# Recognition of a Nitrospira CBS Domain Surface by a Helical Minibinder

The target was a CBS domain-containing protein from Nitrospira, met here by a 72-residue minibinder.

Target sequence: MMDMVTVSPRFRAGIVGESTNDEAYGVLSGEDRLVREIMTRTVVVADSSMLLEDAGETIRNQTTSILVVYAGGEPAHALTELDLTSDNIGRESRSSSGTLQEIIKCRVSVRCHEDAILADAMHAMIKHRTSHVPVVDSQGGLVGALSLVDAVGAISPPAAELWLTKMRGWSVTPPPSQK

Starting binder sequence: ERTFELDRSAFRRYAEPLLIYAAFVTKSKKSDEKFRIILPMNYDDLSSAERDLIAKFYRHVGPNVIIEFKPQ

Computed backbone of the complex, before any changes:
Amino acid sequence: MMDMVTVSPRFRAGIVGESTNDEAYGVLSGEDRLVREIMTRTVVVADSSMLLEDAGETIRNQTTSILVVYAGGEPAHALTELDLTSDNIGRESRSSSGTLQEIIKCRVSVRCHEDAILADAMHAMIKHRTSHVPVVDSQGGLVGALSLVDAVGAISPPAAELWLTKMRGWSVTPPPSQK
Amino acid sequence: ERTFELDRSAFRRYAEPLLIYAAFVTKSKKSDEKFRIILPMNYDDLSSAERDLIAKFYRHVGPNVIIEFKPQ
């Protein structure tokens, strides 16, 4: 069974007609934007059975940098060309018929609803160390992809300060260069 | 200013996470810290997807992140 995390719209009971306190929700002013306001609608799709060579060619032949991979008939992962390089999948996972399944088999599937709050989507992406996620509608149909870089562009500076504290365990530095 | 010099292996593993982290730092009002990221190849050696990532950086972050190309 594939682990799938779906970031859902918030239930809005008690909010009708009134703004909420940011601290009560852990959401700063300006972070109540929806994923669909920020998402990229232009993506390329592939099934997890597609050969890595074909997936790479598909990305290079398109103007978009985001490939949404379907697994089990569901949009499950959003990848870039960097994800497709042999260094990212390790040499032990290389096989004579390497497919996208080789890349995604060790990854948690994270996706979000287009009506999800951007902050909730960013939280899940940071928690699971995922830079891109598919965006789906209420029927599970693919409507786009969310890039964490684009999400950062959409939040306020005070929100960015808060997110930095949440990224405390995020390993973003390479090992020191050999010198 | 913080400088991160990447070799080819480090670039493939860390470029995107590092750029994301730098975007958060740059966006934060409490940080005036600048990041210099040194890549071991020519710009022309980057794929279109890699160049697109860098372009997104310029759209969403200010001058606090400097990307340099130091080919051999």
């Amino acid at each position: 069974m594939m682990d799938m995390v779906t970031v859902s719209p918030r239930f809005r009971a008690g909010i009708v007609g009134e703004s909420t306190n940011d601290e009560a929700y852990g959401v700063l002013s300006g972070e109540d934007r929806l994923v669909r306001e920020i998402m990229t609608r232009t993506v390329v799709v592939a099934d997890s059975s597609m050969l890595l060579e074909d997936a790479g060619e598909t990305i290079r032949n398109q103007t978009t940098s985001i490939l949404v991979v379907y697994a089990g008939g569901e949009p499950a992962h959003a990848l870039t060309e960097l994800d497709l390089t042999s260094d990212n999948i390790g040499r032990e996972s290389r096989s004579s018929s390497g497919t996208l399944q080789e890349i995604i088999k060790c990854r948690v599937s994270v996706r979000c609803h287009e009506d999800a709050i951007l902050a909730d989507a960013m939280h899940a992406m940071i928690k699971h160390r995922t830079s891109h996620v598919p965006v789906v509608d209420s029927q599970g149909g693919l409507v786009g992809a969310l890039s964490l870089v684009d999400a950062v562009g959409a939040i306020s500076p005070p929100a960015a300060e808060l997110w930095l504290t949440k990224m405390r365990g995020w390993s973003v530095t390479p090992p020191p260069s050999q010198k | 200013e913080r400088t991160f010099e990447l070799d080819r292996s480090a670039f493939r593993r860390y470029a995107e996470p590092l750029l994301i982290y730098a975007a958060f730092v740059t966006k934060s009002k409490k940080s005036d810290e600048k990041f210099r990221i040194i890549l071991p190849m020519n710009y022309d050696d980057l794929s279109s997807a890699e160049r697109d990532l860098i372009a997104k950086f310029y759209r969403h972050v200010g001058p606090n992140v400097i990307i340099e190309f130091k080919p051999q």

Every structure and outcome below is a computed prediction, and none has been tested at the bench.

## 1. Phe24Val

Flagging Phe24Val: predicted to be about level with the running best, which at this point was the starting design. Phe24 sat on binder helix 1, with its ring against a greasy group of target residues: Met122, Ile126, Val152, Ala160, Trp163, Leu164 and Met167. The much smaller Val24 kept only Val152 and Leu164, and the binder's Leu6 also lost its contact with target Pro174. So many lost contacts would suggest a penalty, and the contacts do not explain why none was predicted. The running best stayed unchanged.

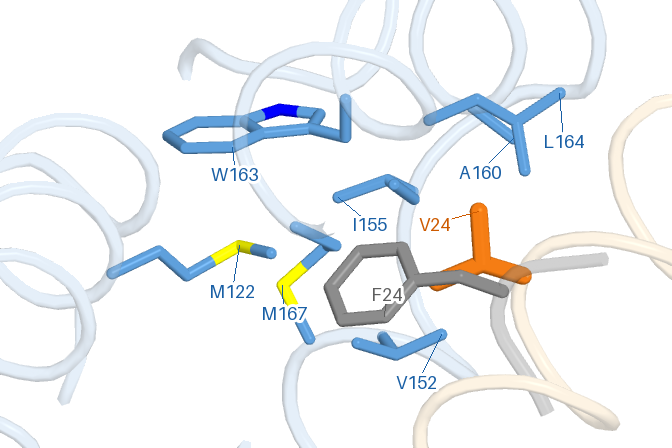
Phe24Val, with the old side chain in gray, the new one in orange and target residues Met122, Val152, Ile155, Ala160, Trp163, Leu164 and Met167 in blue. Each close-up shows one of several predicted models, with close polar atoms joined by dashes; the discussion ignores those that don't recur across predictions.

## 2. Lys56Trp

Lys56Trp, predicted call: much worse. Lys56, on binder helix 2, lay at the edge of the interface, making only light contact with target Ser65, Ser147 and Val149. With tryptophan there, the model could not settle on a reliable placement for the residue. A likely reason is size: a bulky, rigid indole is harder to fit than a slim, flexible lysine where two of the three neighbors are small serines. Lys56 was retained.

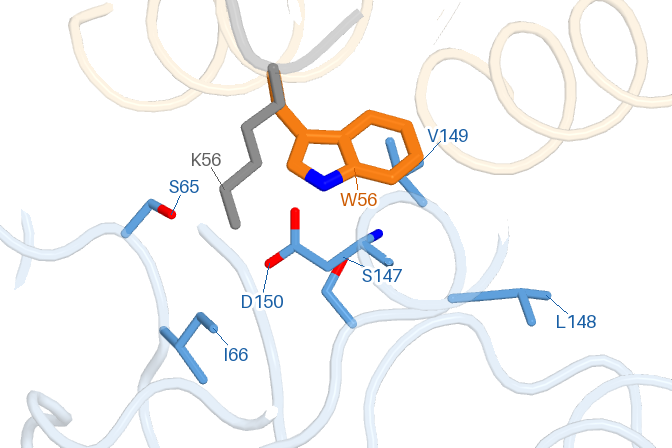
Lys56Trp, laid onto the earlier design's pose, near target residues Ser65, Ser147, Val149 and Asp150.

## 3. Phe4Glu

When Phe4Glu was introduced, the prediction was looser binding. Phe4 belonged to the binder's first strand and lightly touched Thr173 and Pro174, in a loop near the target's C-terminal end. Glu4 had no dependable position in the model. Replacing an aromatic ring with a charged carboxylate probably removed the nonpolar surface that suits a proline, though the original contact was slight. Phe4 remained in the running best.

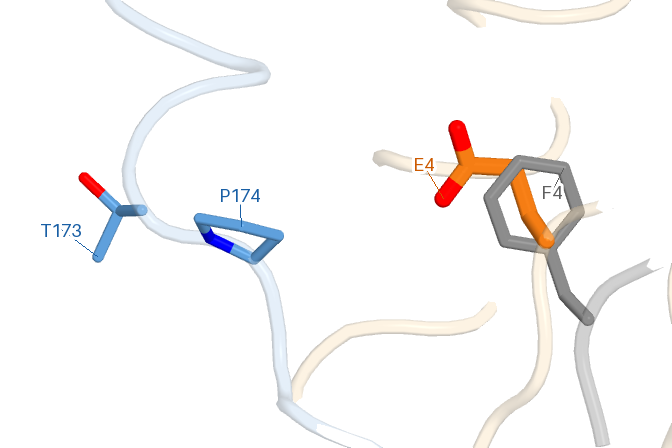
Phe4Glu, beside target residues Thr173 and Pro174.

## 4. Glu16Leu

Flagging Glu16Leu: predicted to be far looser than the running best. Glu16, on binder helix 1, hydrogen-bonded to target Ser131, a loop residue, and packed against it. Leucine is of similar size but cannot form a hydrogen bond through its side chain, and the model gave Leu16 no trustworthy placement. The loss of that polar partner is the most plausible reason for the drop. Glu16 was kept.

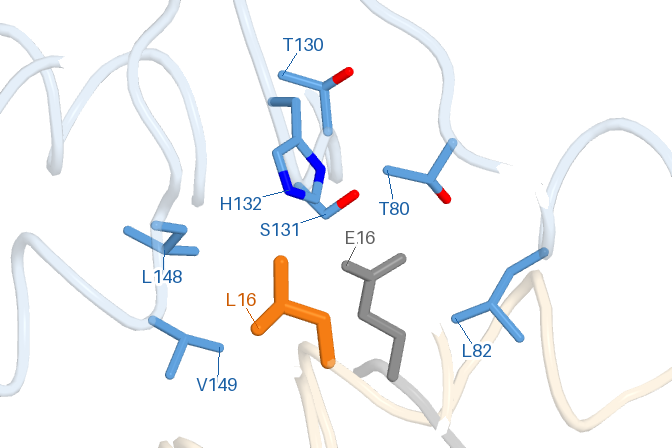
Glu16Leu, near target residues Ser131, His132, Leu148 and Val149.

## 5. Phe24Pro

Phe24Pro, predicted call: much worse. This variant returned to the position of the first trial, where Phe24 still filled the pocket formed by Val152, Ala160, Trp163, Leu164, Met167 and their neighbors. Pro24 could not be placed with confidence. Valine had been tolerated here, so reduced bulk alone is a poor explanation. Proline, however, disrupts helices, and position 24 lies within helix 1, which carries much of the interface. Phe24 stayed.

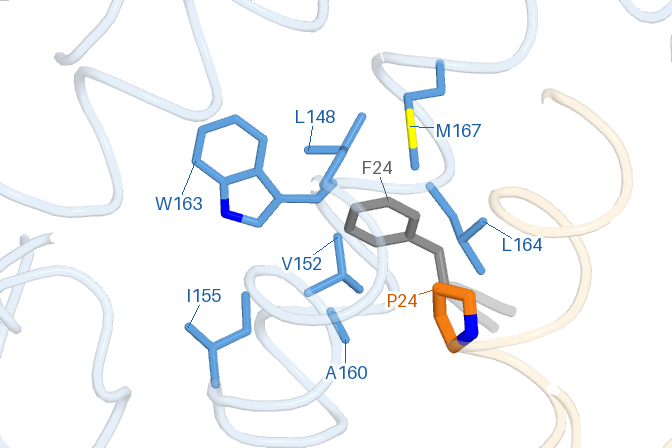
Phe24Pro, facing target residues Val152, Ile155, Ala160, Trp163, Leu164 and Met167.

## 6. Lys30Asp

When Lys30Asp was introduced, the prediction was much tighter binding. Lys30 sat in the loop after helix 1 and packed against target Glu161. Asp30 put a negative charge near that same glutamate, which on charge alone should be unfavorable. Elsewhere, Ala49 gained a contact with Leu82, Arg13 came near target Arg91, another like-charged pairing, and Ile20 lost its contact with Val149. These changes do not account for so large a predicted gain, and its cause remains open. Lys30Asp was carried forward, making this variant the running best.

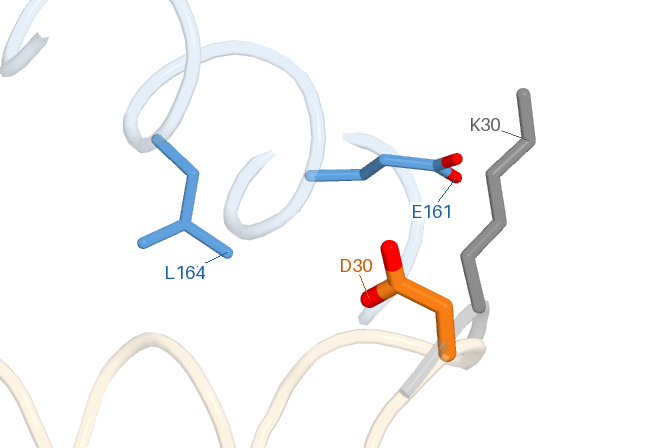
Lys30Asp, close to target residues Glu161 and Leu164.

## 7. Phe24Leu + His60Tyr

Flagging Phe24Leu + His60Tyr: predicted to be tighter than the running best. On helix 1, Leu24 kept most of the greasy contacts of Phe24 (Val152, Ile155, Ala160, Trp163, Leu164 and Met167), giving up Met122 and Ile126. On helix 2, His60 had packed on Val149 and hydrogen-bonded to Asp150. Tyr60 preserved both interactions and also packed on Asp150 and Gly153.

Arg12 now formed a salt bridge with target Glu81 and packed on Leu82, while Leu6 and Glu16 lost contacts with Pro174 and Ser131. A larger aromatic side chain that still hydrogen-bonds may have helped, but the two mutations were not separated. Both were carried forward.

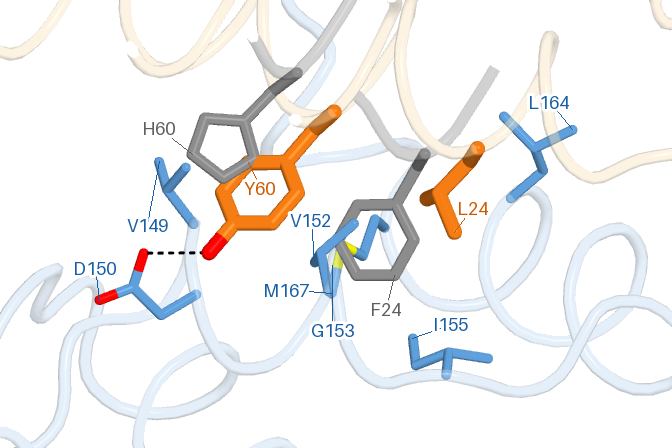
Phe24Leu + His60Tyr, with target residues Val149, Asp150, Val152, Gly153, Ile155, Leu164 and Met167.

## 8. Tyr60Val

Tyr60Val, predicted call: much worse. This mutation tested the new tyrosine by itself. Val60 still packed on Val149, but the contacts with Asp150 and Gly153 disappeared, including the hydrogen bond to Asp150. The salt bridge between Arg12 and Glu81 was lost as well, despite small gains around Ala23 and Lys27. The likely lesson is that a greasy side chain at position 60 satisfies only part of a site that also contains an acid. Tyr60 stayed.

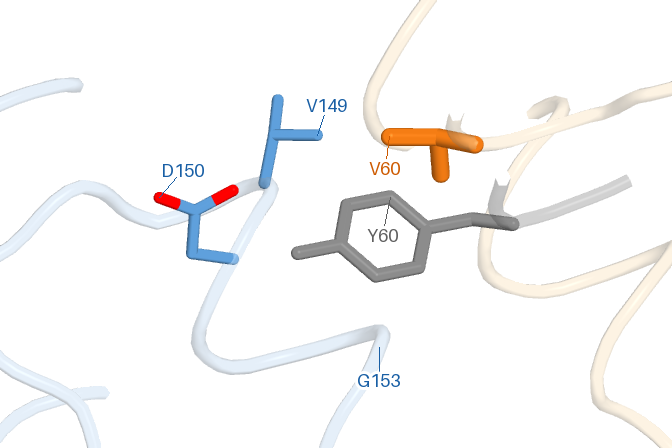
Tyr60Val, beside target residues Val149, Asp150 and Gly153.

## 9. Arg12Ile + Leu19Pro

When Arg12Ile + Leu19Pro was introduced, the prediction was far looser binding. Both positions lie on helix 1. Arg12 had paired with Glu81 and packed on Leu82, while Leu19 had packed on Val149. Neither replacement was placed reliably. Isoleucine cannot form a salt bridge, and proline is a poor fit inside a helix, so either mutation could have caused the loss, and the trial cannot divide the blame. Arg12 and Leu19 were retained.

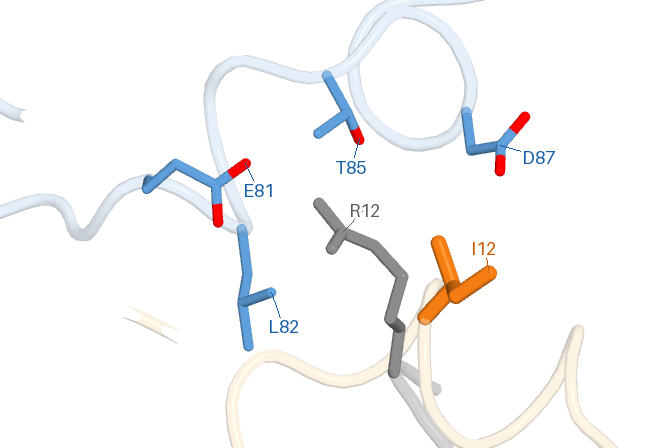
Arg12Ile, laid onto the earlier design's pose, near target residues Glu81, Leu82, Thr85 and Asp87.

## 10. Arg12Pro + Ala49Ile

Flagging Arg12Pro + Ala49Ile: predicted to be far looser than the running best. Pro12 removed the positive charge facing Glu81 and put a helix-disrupting residue into helix 1. On helix 2, Ala49 had packed on Leu82, and Ile49 was bulkier at that contact. The model was unsure where either new residue belonged. Loss of the charge pair is one reasonable explanation, but the effect of Ile49 cannot be separated from it. Neither mutation was kept.

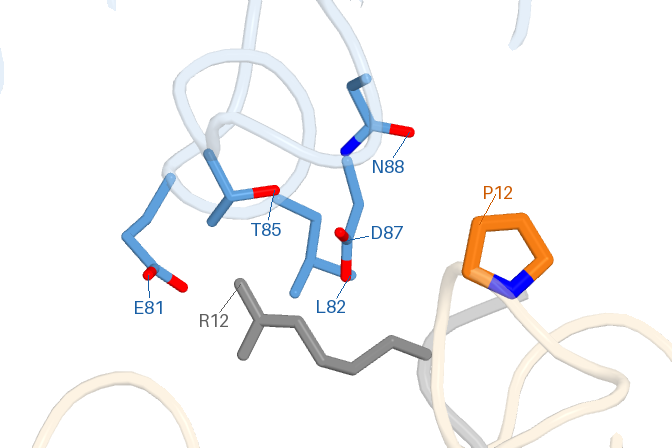
Arg12Pro, laid onto the earlier design's pose, near target residues Glu81, Leu82, Thr85 and Asp87.

## 11. Lys29Thr + Tyr60Glu

Lys29Thr + Tyr60Glu, predicted call: worse. Lys29, in the loop after helix 1, had no lasting contact with the target, and Thr29 only grazed Glu161. The change at position 60 was more marked: Tyr60 had packed on Val149, Asp150 and Gly153 and hydrogen-bonded to Asp150, whereas Glu60 was left with its negative charge near that aspartate. Repulsion between the two acids probably contributed, although the mutations were made together. The running best did not change.

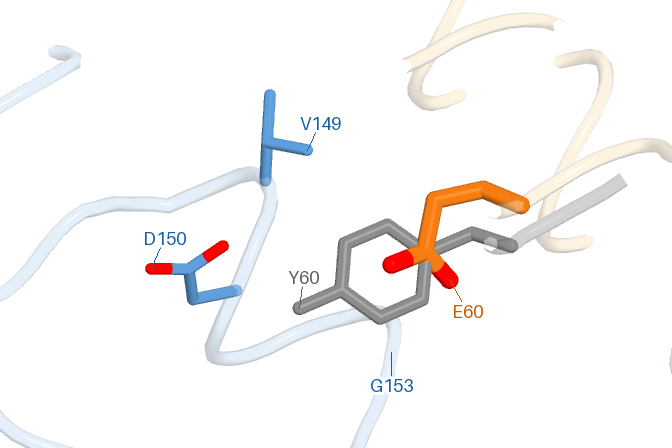
Tyr60Glu, beside target residues Val149, Asp150 and Gly153.

## 12. Ser28Gly

When Ser28Gly was introduced, the prediction was essentially unchanged binding. Ser28, in the loop after helix 1, had only light contact with target Ala160 and Glu161. Gly28 kept a faint touch on Ala160 and lost the one on Glu161. With so little interaction to begin with, removing this small side chain probably had little to disturb. Ser28 remained.

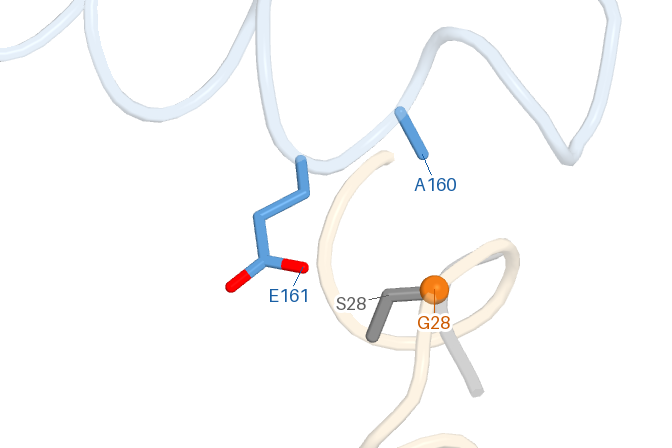
Ser28Gly, near target residues Ala160 and Glu161.

## 13. Arg12Gln + Glu50Asp

Flagging Arg12Gln + Glu50Asp: predicted to be far looser than the running best. Gln12 is polar but uncharged, so it could not replace Arg12's salt bridge with Glu81, and it only skimmed Leu82. On helix 2, Glu50 had touched Leu82 lightly, and the shorter Asp50 had no stable contact. New contacts from Phe4 to Pro176 and from Ser28 to Glu161 did not offset the predicted loss. The missing charge pair is the clearest candidate, but the mutations were not tested separately. Both original residues stayed.

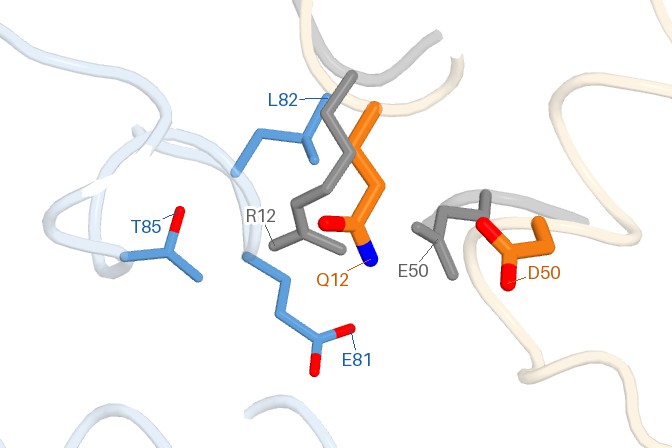
Arg12Gln + Glu50Asp, near target residues Glu81, Leu82 and Thr85.

## 14. Tyr14Glu + Ala49Gly

Tyr14Glu + Ala49Gly, predicted call: much worse. Tyr14, on helix 1, had packed on Pro175 in the target's C-terminal loop, and Glu14 held no steady contact. At position 49, the packing on Leu82 gave way to a hydrogen bond from the backbone of Gly49 to Glu81. Ile20 also lost Val152. Exchanging an aromatic ring for a charged group beside a proline was probably unhelpful, but Gly49 may share responsibility. The running best was unaltered.

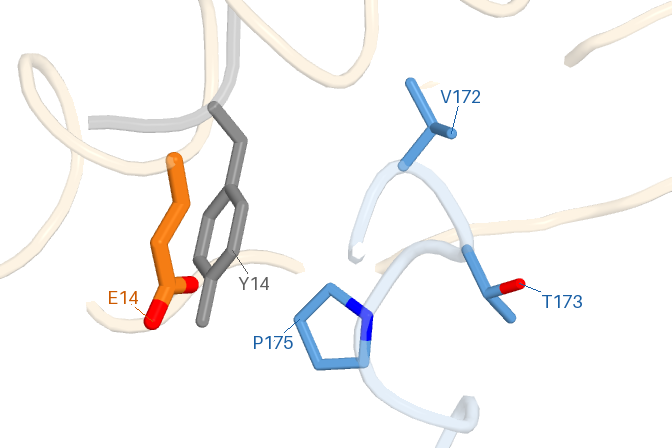
Tyr14Glu, beside target residues Val172, Thr173 and Pro175.

## 15. Glu16Leu + Ser47Gly

When Glu16Leu + Ser47Gly was introduced, the prediction was far looser binding. In this background Glu16 made only light contact with Ser131, His132 and Val149, while Ser47, in a binder loop, hydrogen-bonded to Glu81. Neither Leu16 nor Gly47 had a settled position. Glycine has no side chain with which to replace serine's hydrogen bond, but Leu16 had already been predicted harmful alone in the starting design, so the two effects remain entangled. Glu16 and Ser47 were kept.

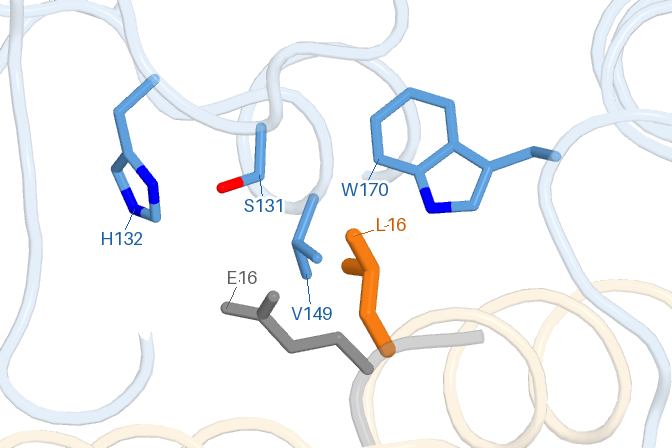
Glu16Leu, near target residues Ser131, His132, Val149 and Trp170.

## 16. Arg2Gln + Tyr60Met

Flagging Arg2Gln + Tyr60Met: predicted to be far looser than the running best. Arg2, on the first strand, had no steady partner, and Gln2 gained packing on Pro176. Met60 packed on Val149 and Val152 but lost Asp150 and Gly153, along with the hydrogen bond. Arg12's salt bridge with Glu81 vanished too, as it had with Val60. The missing polar interaction at position 60 is a plausible cause, though Arg2Gln was also present. Neither mutation was carried forward.

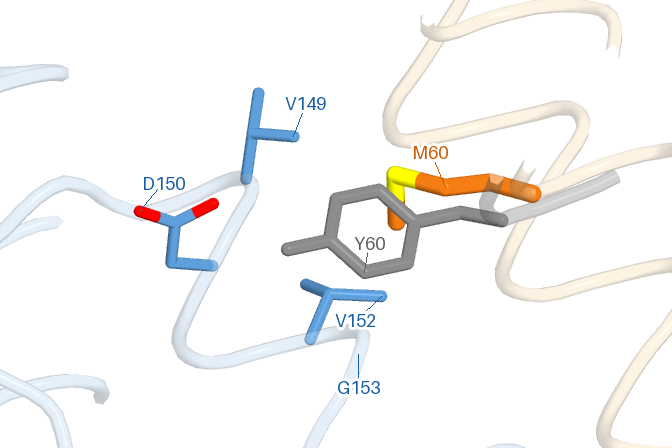
Tyr60Met, beside target residues Val149, Asp150, Val152 and Gly153.

## The final design

The overall best was the variant from the seventh trial, carrying Phe24Leu, Lys30Asp and His60Tyr. It was predicted to bind far better than the starting design.

Final binder sequence: ERTFELDRSAFRRYAEPLLIYAALVTKSKDSDEKFRIILPMNYDDLSSAERDLIAKFYRYVGPNVIIEFKPQ

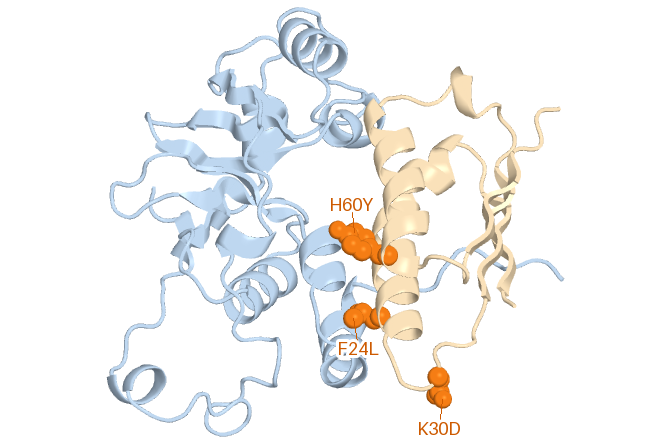
The whole final complex, with the target in pale blue, the binder in pale orange and the side chains that differ from the start as orange spheres.

## What this target wants from a binder

The predictions favor a binder whose helix 1 presents a greasy face to the target's helices. Leu24 and Ile20 lie at its center, against residues such as Val152, Leu164 and Met167. Position 24 tolerated phenylalanine and valine in the starting design, and leucine was part of an improved pair, but proline is best avoided.

Position 60 favors a side chain that can both pack on Val149 and hydrogen-bond to Asp150. Tyrosine does both. Valine alone was predicted to be much worse, and methionine and glutamate also fared poorly, each with a second mutation present.

Around Glu81, a positive charge at position 12 appears valuable: isoleucine, proline and glutamine all coincided with large predicted losses, though never in isolation. At position 16, glutamate is favored over leucine near Ser131. Aromatic residues at positions 4 and 14 suit the proline-rich loop, with the evidence firmer for position 4, where glutamate was tested alone. Tryptophan should be avoided at position 56, where lysine can pair with Asp150 in the final model.

Aspartate at position 30 is strongly favored despite lying near Glu161, a reminder that simple charge matching does not explain every prediction.